# Designing a Helical Binder Against a Mixed Aromatic and Charged Surface

The target was a DUF1722 domain-containing protein from Bacillaceae, and the sequence used may represent one domain of it. The site posed a problem of mixed chemistry. Tyr103, Leu107, Phe108 and Tyr111 of the target offered greasy and aromatic surface, but acids (Asp79, Glu89, Glu104) and bases (Lys106, Lys115) surrounded them, with His82 and His110 in between. A binder therefore had to cover nonpolar surface while giving the polar groups suitable partners.

Target sequence: MKKETELLWASEKYSVMAKGYNFYKDIQGKMREARSAEDYYEIQRLIADYKQKPYDKKALINTLEHVWGYFKKEAEENDKKHFFSLLNELKELEVVEMDDIPYEMKLFLHYLLQKYPSDFLNQSTFIKK

The binder was a 64-residue minibinder that met this surface mainly through its helices 2 and 3.

Starting binder sequence: NEDDDDDEDDEPEVRALAQQLRAALGGKYSESEIRRLVRAIRRFARRQNMSPDQALAYVLPLLQ

Predicted structure:
């Protein structure tokens, strides 16, 4: 149960973080304190619940910056310009919540992962879904 | 700008991409979503200096 929940959390952390940094911190804290099978079942249920929420724009921007960290060391200058152009467009939207990541950002993240593979991000539902 | 609607939708490239998306996605997306996808694919392709067909190959798995 513990190992299964740890693998789940690793794959879902950015999906949860993009919905709200407080939701991410809640799960992170519960993972540190979890001991019983019931604790792990509750964590799995909370992850599923948080994933159903709309994206919070500020949390999404923060999450995208974290994800960019996996690419920035190897990324070509054009890819860097492309990422930050899209990120700035997102920051300029006058919304608080979003139902989905903008299409061009989704496409670009998928492209980045194919060009600059990362084992961790390949398991992440935030990008791969 | 109060001219008639933007004629971008009439461009051969736009029509070709929209047709390919409709065929691949089987009605899963509305026409307005298809237009937004076409714009996103074209912008992505231009910024990455790739053909629309290359860009489409990267995006189709994400959309299905």

Structures and outcomes alike were computed: each verdict condenses how a structure prediction model saw the interface, and none was measured at the bench. Every design was compared with the baseline, the best design so far, which was replaced only when a new design was predicted to bind better.

## Helix 2 opposite Tyr103 and Glu104

Under p.Ala40Met, in helix 2, the interface with the target was predicted to become weaker. The binder's Ala40 had rested against the target's Tyr103 and Glu104. Met40 kept both contacts and reached Leu107 as well, while the binder's Leu63 gained Tyr103 and its Arg36 lost it. The longer side chain may have been too bulky for this spot, despite the added contact. The baseline stayed as it was.

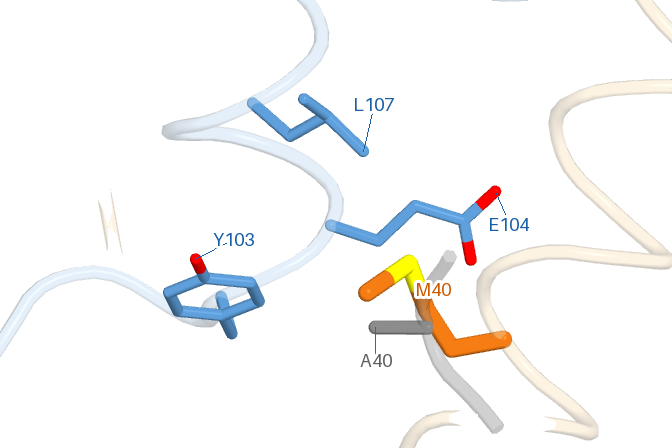
Close-up of p.Ala40Met, with the old side chain in gray, the new one in orange and target residues Tyr103, Glu104 and Leu107 in blue. The close-ups each come from a single predicted structure, whose polar contacts are dashed; some don't hold up in repeat predictions, and the text doesn't count them.

The next design paired p.Ala40Asn with p.Tyr58Thr, in helix 3, and the pair was predicted to hurt binding badly. In the baseline, the binder's Tyr58 lay against the target's Tyr111 and Gln114. The model placed neither new side chain reliably, so the contacts could not divide the blame. Asparagine did bring a polar group to a position where alanine had touched an aromatic ring, which may have contributed. Neither mutation was kept.

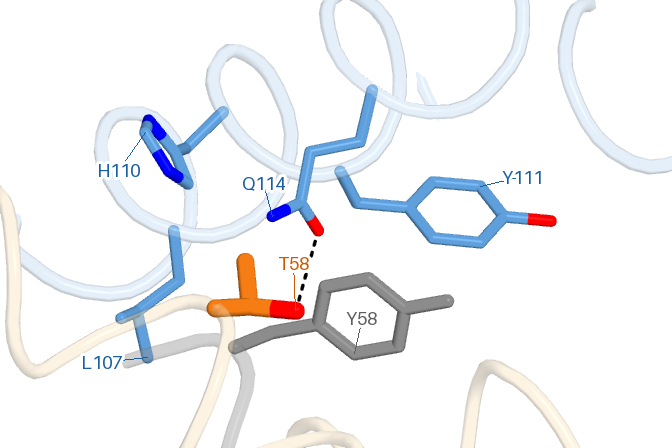
Close-up of p.Tyr58Thr, with target residues Leu107, His110, Tyr111 and Gln114.

For p.Glu33Trp together with p.Arg43Lys, both in helix 2, the predicted direction of binding to the target was steeply downward. Glu33 of the binder had only grazed the target's Tyr103, whereas Arg43 had formed salt bridges with Glu89 and Glu104. Lysine preserves the positive charge, so the large, uncharged tryptophan was the more drastic change and perhaps the more costly one. No trustworthy placement emerged for either residue, and the baseline was unchanged.

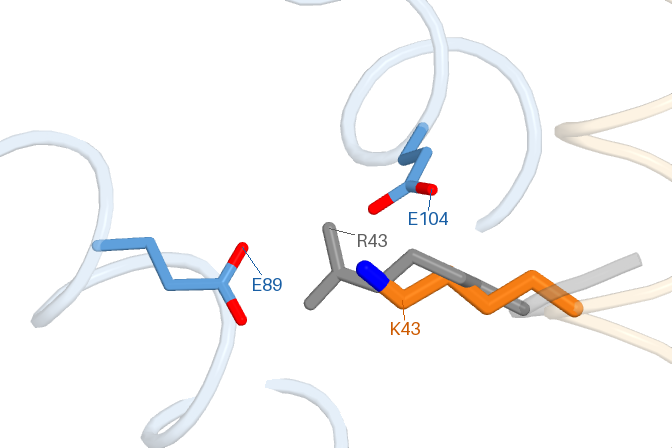
Close-up of p.Arg43Lys, with target residues Glu89 and Glu104.

Calculations indicated that p.Arg36Leu with p.Leu37Asp disfavored complex formation with the target. Both binder residues had covered the target's Tyr103 from helix 2. The new side chains had no dependable modelled position. An aspartate in place of Leu37 would set a charge against an aromatic ring, a plausible cost, although the two mutations were not separated. The baseline was retained.

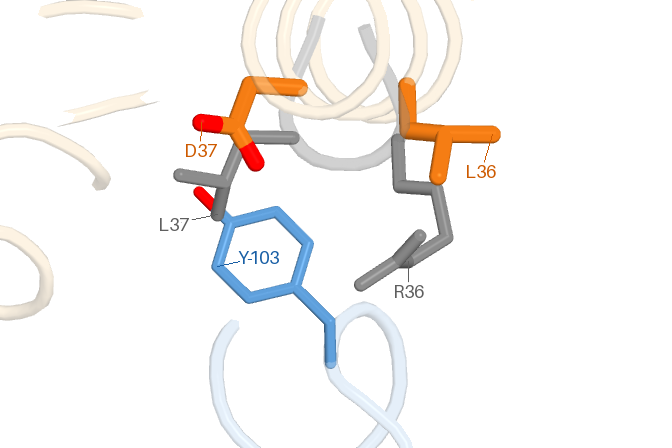
Close-up of p.Leu37Asp and p.Arg36Leu, with target residue Tyr103.

## Gln48 and the polar rim

For the p.Gln48His variant, binding to the target was predicted to deteriorate sharply. Near the end of helix 2, the binder's Gln48 had made hydrogen bonds to the target's Asp79, His82 and Tyr111 while also lying against His82 and Tyr111. Histidine can form hydrogen bonds too, but its ring differs in shape from glutamine's slender amide chain, and that may have been enough to upset the network. The model gave His48 no clear position, and glutamine stayed in the baseline.

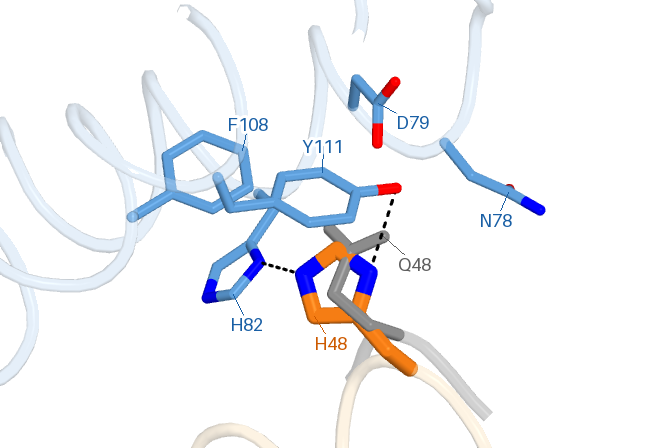
Close-up of p.Gln48His, with target residues Asn78, Asp79, His82, Phe108 and Tyr111.

## Helix 3 across Leu107

With p.Val59Ser and p.Leu62Tyr, both in helix 3, the binder's hold on the target was predicted to be tighter than the baseline's. Val59 and Leu62 had each touched the target's Leu107. Ser59 kept that contact, while Tyr62 turned to Lys106 and His110. Tyrosine combines an aromatic ring with a polar hydroxyl, which may suit this mixed patch better than leucine. The benefit belonged to the pair, since neither mutation was tested alone. Both were carried into the new baseline.

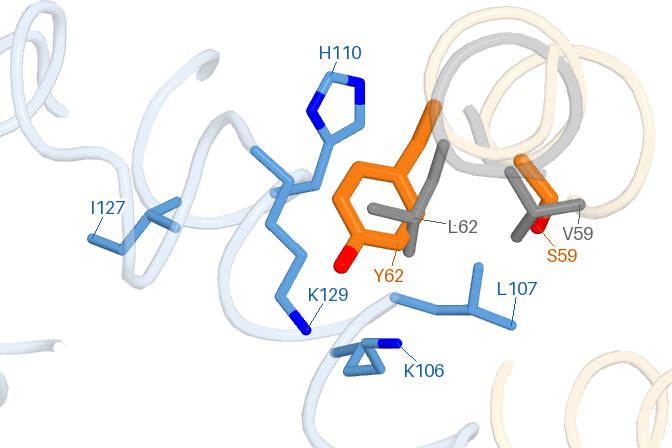
Close-up of p.Leu62Tyr and p.Val59Ser, with target residues Lys106, Leu107, His110, Ile127 and Lys129.

## Tyr103 and the neighboring Tyr111

Under p.Leu37Ile, the interface with the target was predicted to become weaker. Isoleucine is as greasy as leucine and equal in size, differing only in where it branches, and Ile37 still lay against the target's Tyr103. The listed contacts therefore did not explain the loss. Leu37 remained in the baseline.

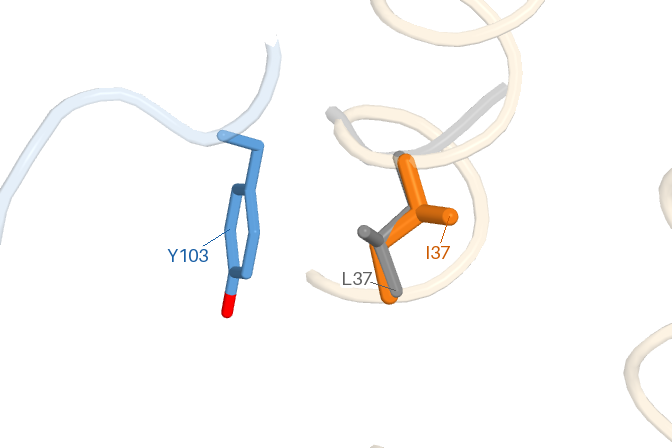
Close-up of p.Leu37Ile, with target residue Tyr103.

The pairing of p.Arg36Trp with p.Tyr58Glu was predicted to hurt binding severely. The binder's Arg36 had covered the target's Tyr103, and its Tyr58 had lain against Tyr111. Neither replacement was placed with confidence. Glutamate put a negative charge where an aromatic ring had met another ring, which may have been part of the cost, but the contribution of Trp36 could not be separated. Both mutations were dropped.

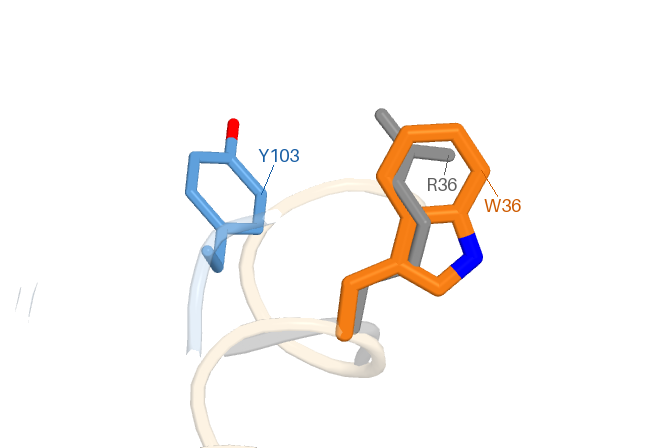
Close-up of p.Arg36Trp, with the variant laid onto the earlier design's pose and target residue Tyr103 shown.

## From the acidic edge to Phe108

For p.Arg47Lys with p.Tyr62Glu, the predicted direction of binding to the target was again steeply downward. In helix 2, the binder's Arg47 had touched His82, hydrogen-bonded to Ser85 and formed salt bridges with Glu89 and Glu104 of the target; its backbone also hydrogen-bonded to Asn78. Tyr62 had covered Lys106 and His110. Lysine kept the positive charge, and a glutamate near Lys106 looks favorable on paper, so simple charge did not account for the result. Without a reliable pose, the cause stayed open, and so did the baseline's claim to both residues: they were kept.

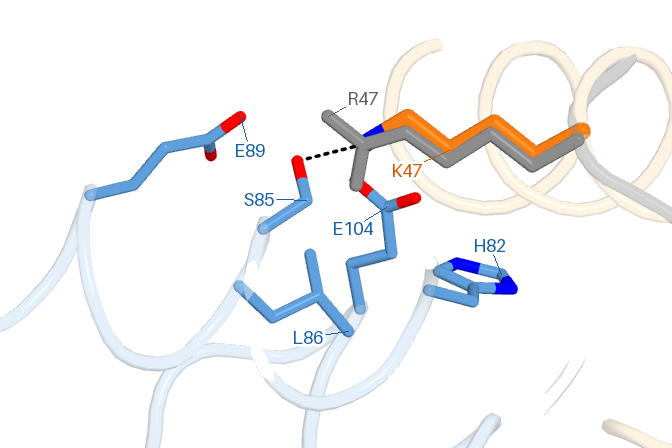
Close-up of p.Arg47Lys, with target residues His82, Ser85, Leu86, Glu89 and Glu104.

Calculations indicated that p.Arg43Lys with p.Phe44Leu, neighbors in helix 2, favored complex formation with the target. Lys43 kept the salt bridge with the target's Glu89 and touched His82 and Glu104. Leu44 stayed on Phe108 and Tyr111 but gave up Phe44's contact with His82. Elsewhere, the binder's Gln48 gained a hydrogen bond to Asn78 and contact with Phe108, while Arg47 lost its salt bridges with Glu89 and Glu104. The smaller leucine may have let the surrounding residues settle differently, though the credit remained shared. Both mutations entered the baseline.

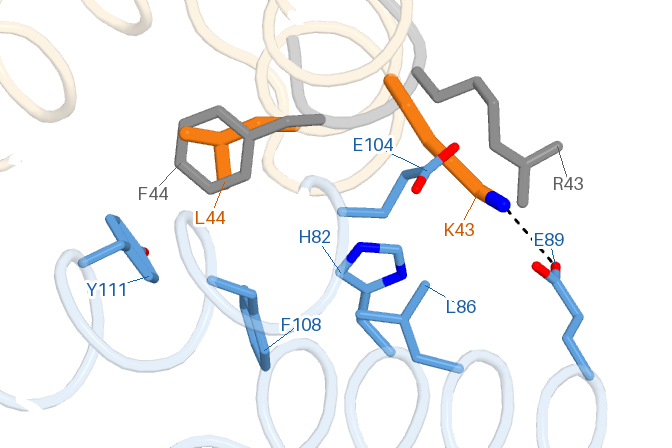
Close-up of p.Arg43Lys and p.Phe44Leu, with target residues His82, Leu86, Glu89, Glu104, Phe108 and Tyr111.

## The outer residues of helices 2 and 3

For the p.Glu33Gln variant, binding to the target was predicted to deteriorate. Gln33 actually gained contact with the target's Tyr103, including a hydrogen bond, where Glu33 had merely brushed past it. The binder's Gln48 gained a hydrogen bond to Tyr111 but moved off His82. These contacts did not readily explain the loss, and Glu33 was retained.

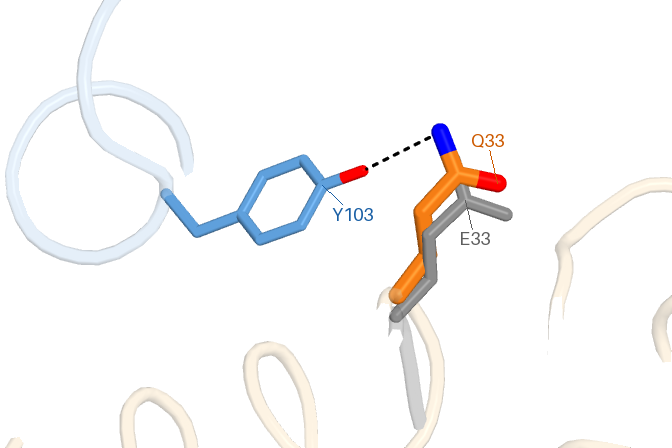
Close-up of p.Glu33Gln, with target residue Tyr103.

With p.Tyr58Thr and p.Leu63Met, both in helix 3, the binder's hold on the target was predicted to be about as it was. Thr58 still touched the target's Tyr111 and Gln114 and kept a hydrogen bond to Gln114, while Met63 exchanged Leu107 for His110. The binder's Lys43 lost its salt bridge with Glu89, but Ala40, Ile41 and Leu44 gained Leu107. Gains and losses may have roughly cancelled. The baseline was not replaced.

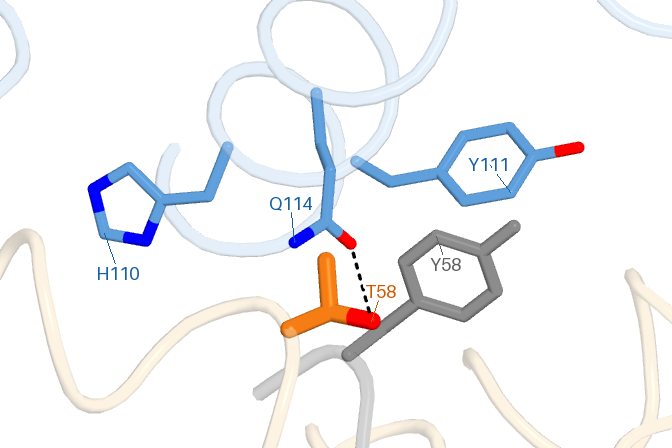
Close-up of p.Tyr58Thr, with target residues His110, Tyr111 and Gln114.

Under p.Arg36Lys and p.Ala40Pro, both in helix 2, the interface with the target was predicted to become much weaker. Lys36 made only marginal contact with the target's Tyr103, whereas Pro40 kept Ala40's contacts with Tyr103 and Glu104. Ser59 of the binder also lost Leu107. Proline tends to disrupt helices, so it may have disturbed the binder's own shape, but the pair was not resolved. The baseline kept Arg36 and Ala40.

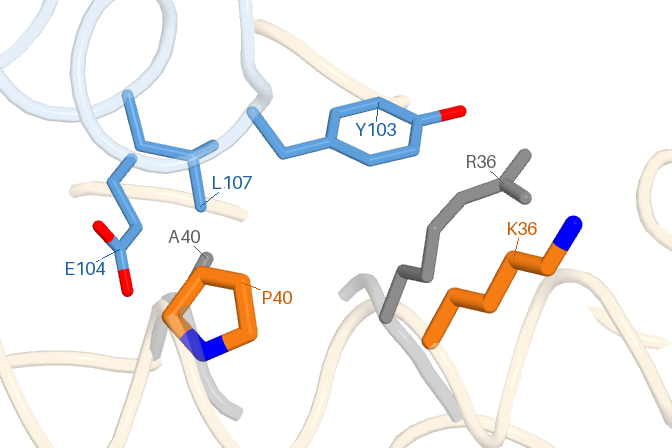
Close-up of p.Ala40Pro and p.Arg36Lys, with target residues Tyr103, Glu104 and Leu107.

## His82, Asp79 and the Lys106 corner

The combination of p.Arg47Met and p.Gln48Arg, side by side in helix 2, was predicted to hurt binding greatly. Met47 still touched the target's His82 but lost the backbone hydrogen bond to Asn78. Arg48 formed salt bridges with Glu76 and Asp79, yet it also came close to the like-charged Lys115, and the binder's Tyr62 lost its hydrogen bond to Lys106. Repulsion from Lys115 may have offset the new salt bridges. Neither mutation was adopted.

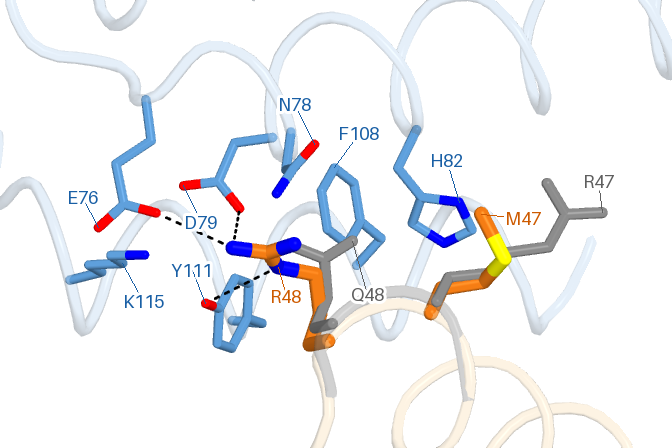
Close-up of p.Gln48Arg and p.Arg47Met, with target residues Glu76, Asn78, Asp79, His82, Phe108, Tyr111 and Lys115.

For p.Arg47Met alone, the predicted direction of binding to the target was upward. Met47 kept both the backbone hydrogen bond to the target's Asn78 and the contact with His82, while the binder's Gln48 gained hydrogen bonds to His82 and Tyr111. Arg47 had already lost its salt bridges in this baseline, so an uncharged side chain may have suited the place better. The comparison with the preceding design also pointed to p.Gln48Arg as the source of that design's predicted loss. Met47 joined the baseline.

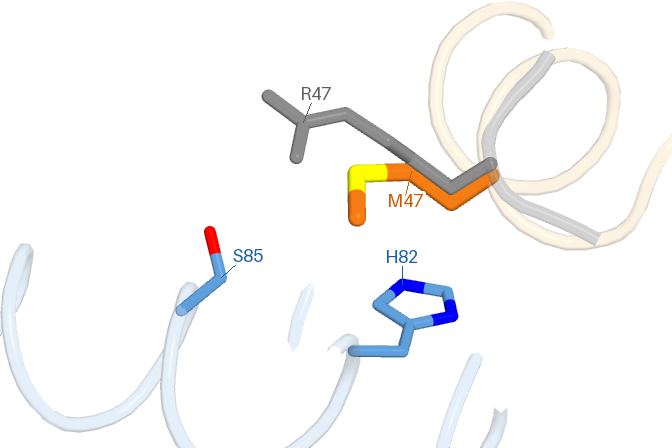
Close-up of p.Arg47Met, with target residues His82 and Ser85.

Calculations indicated that p.Tyr62Asn, in helix 3, was neutral toward complex formation with the target. Tyr62 had hydrogen-bonded to the target's Lys106 and covered Lys106, Leu107 and His110; Asn62 kept only His110. The binder's Ala40 gained Leu107, which may have made up part of the difference. Tyr62 stayed in the baseline.

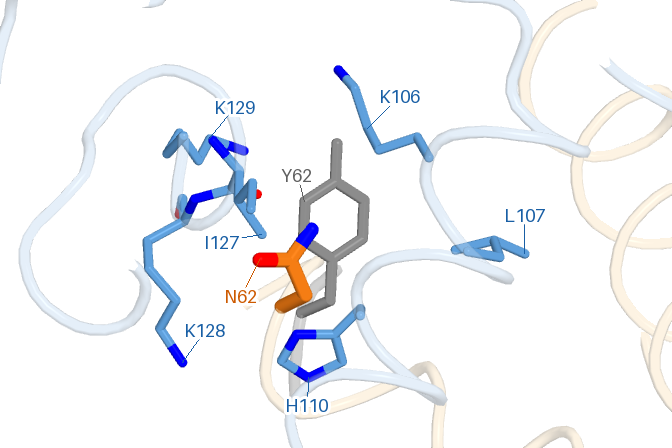
Close-up of p.Tyr62Asn, with target residues Lys106, Leu107, His110, Ile127, Lys128 and Lys129.

The best design overall was thus the one completed by p.Arg47Met, which also carried p.Arg43Lys, p.Phe44Leu, p.Val59Ser and p.Leu62Tyr. It was predicted to bind far better than the starting design, through an interface modelled with confidence.

Final binder sequence: NEDDDDDEDDEPEVRALAQQLRAALGGKYSESEIRRLVRAIRKLARMQNMSPDQALAYSLPYLQ

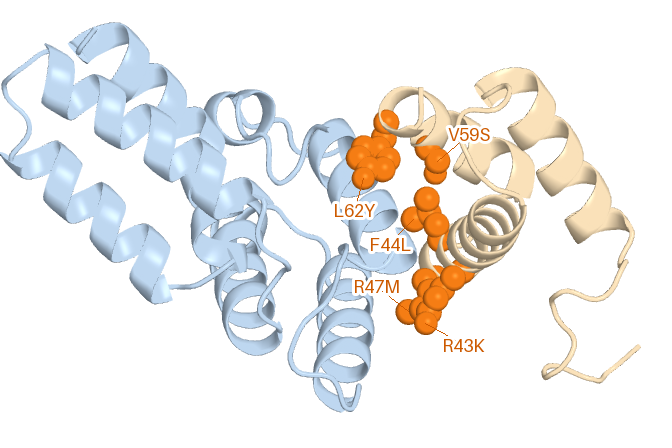
The whole final complex, with the target in pale blue, the binder in pale orange and the side chains that differ from the start as orange spheres.

## What this target wants from a binder

The predictions favored a helix 2 that met the target's Tyr103 with Leu37 and a small Ala40. Isoleucine at 37 and methionine at 40 were each predicted to be worse when tested alone. Arg36 also covered Tyr103, but its replacements were always tested in pairs, so its own value remained uncertain.

Further along, the favored pattern was a lysine at 43 for the target's Glu89 and Glu104, a leucine at 44 for Phe108 and Tyr111, and an uncharged methionine at 47 beside His82. Only the methionine was credited by itself. Gln48 looked the least replaceable: its neutral amide served Asp79, His82 and Tyr111, and both histidine and arginine there were predicted to be costly.

On helix 3, serine at 59 and tyrosine at 62 were favored together over Leu107, Lys106 and His110, although asparagine at 62 was predicted to do about as well. Position 58 tolerated threonine in one pairing, so its tyrosine may not be essential.

The predictions advised against bulk at 40 and positive charge at 48. They also raised suspicion, short of proof, about proline at 40 and acidic residues at 37, 58 and 62, which were tried only alongside other mutations. New contacts alone were a poor guide, since several designs gained them and were still predicted to bind less well.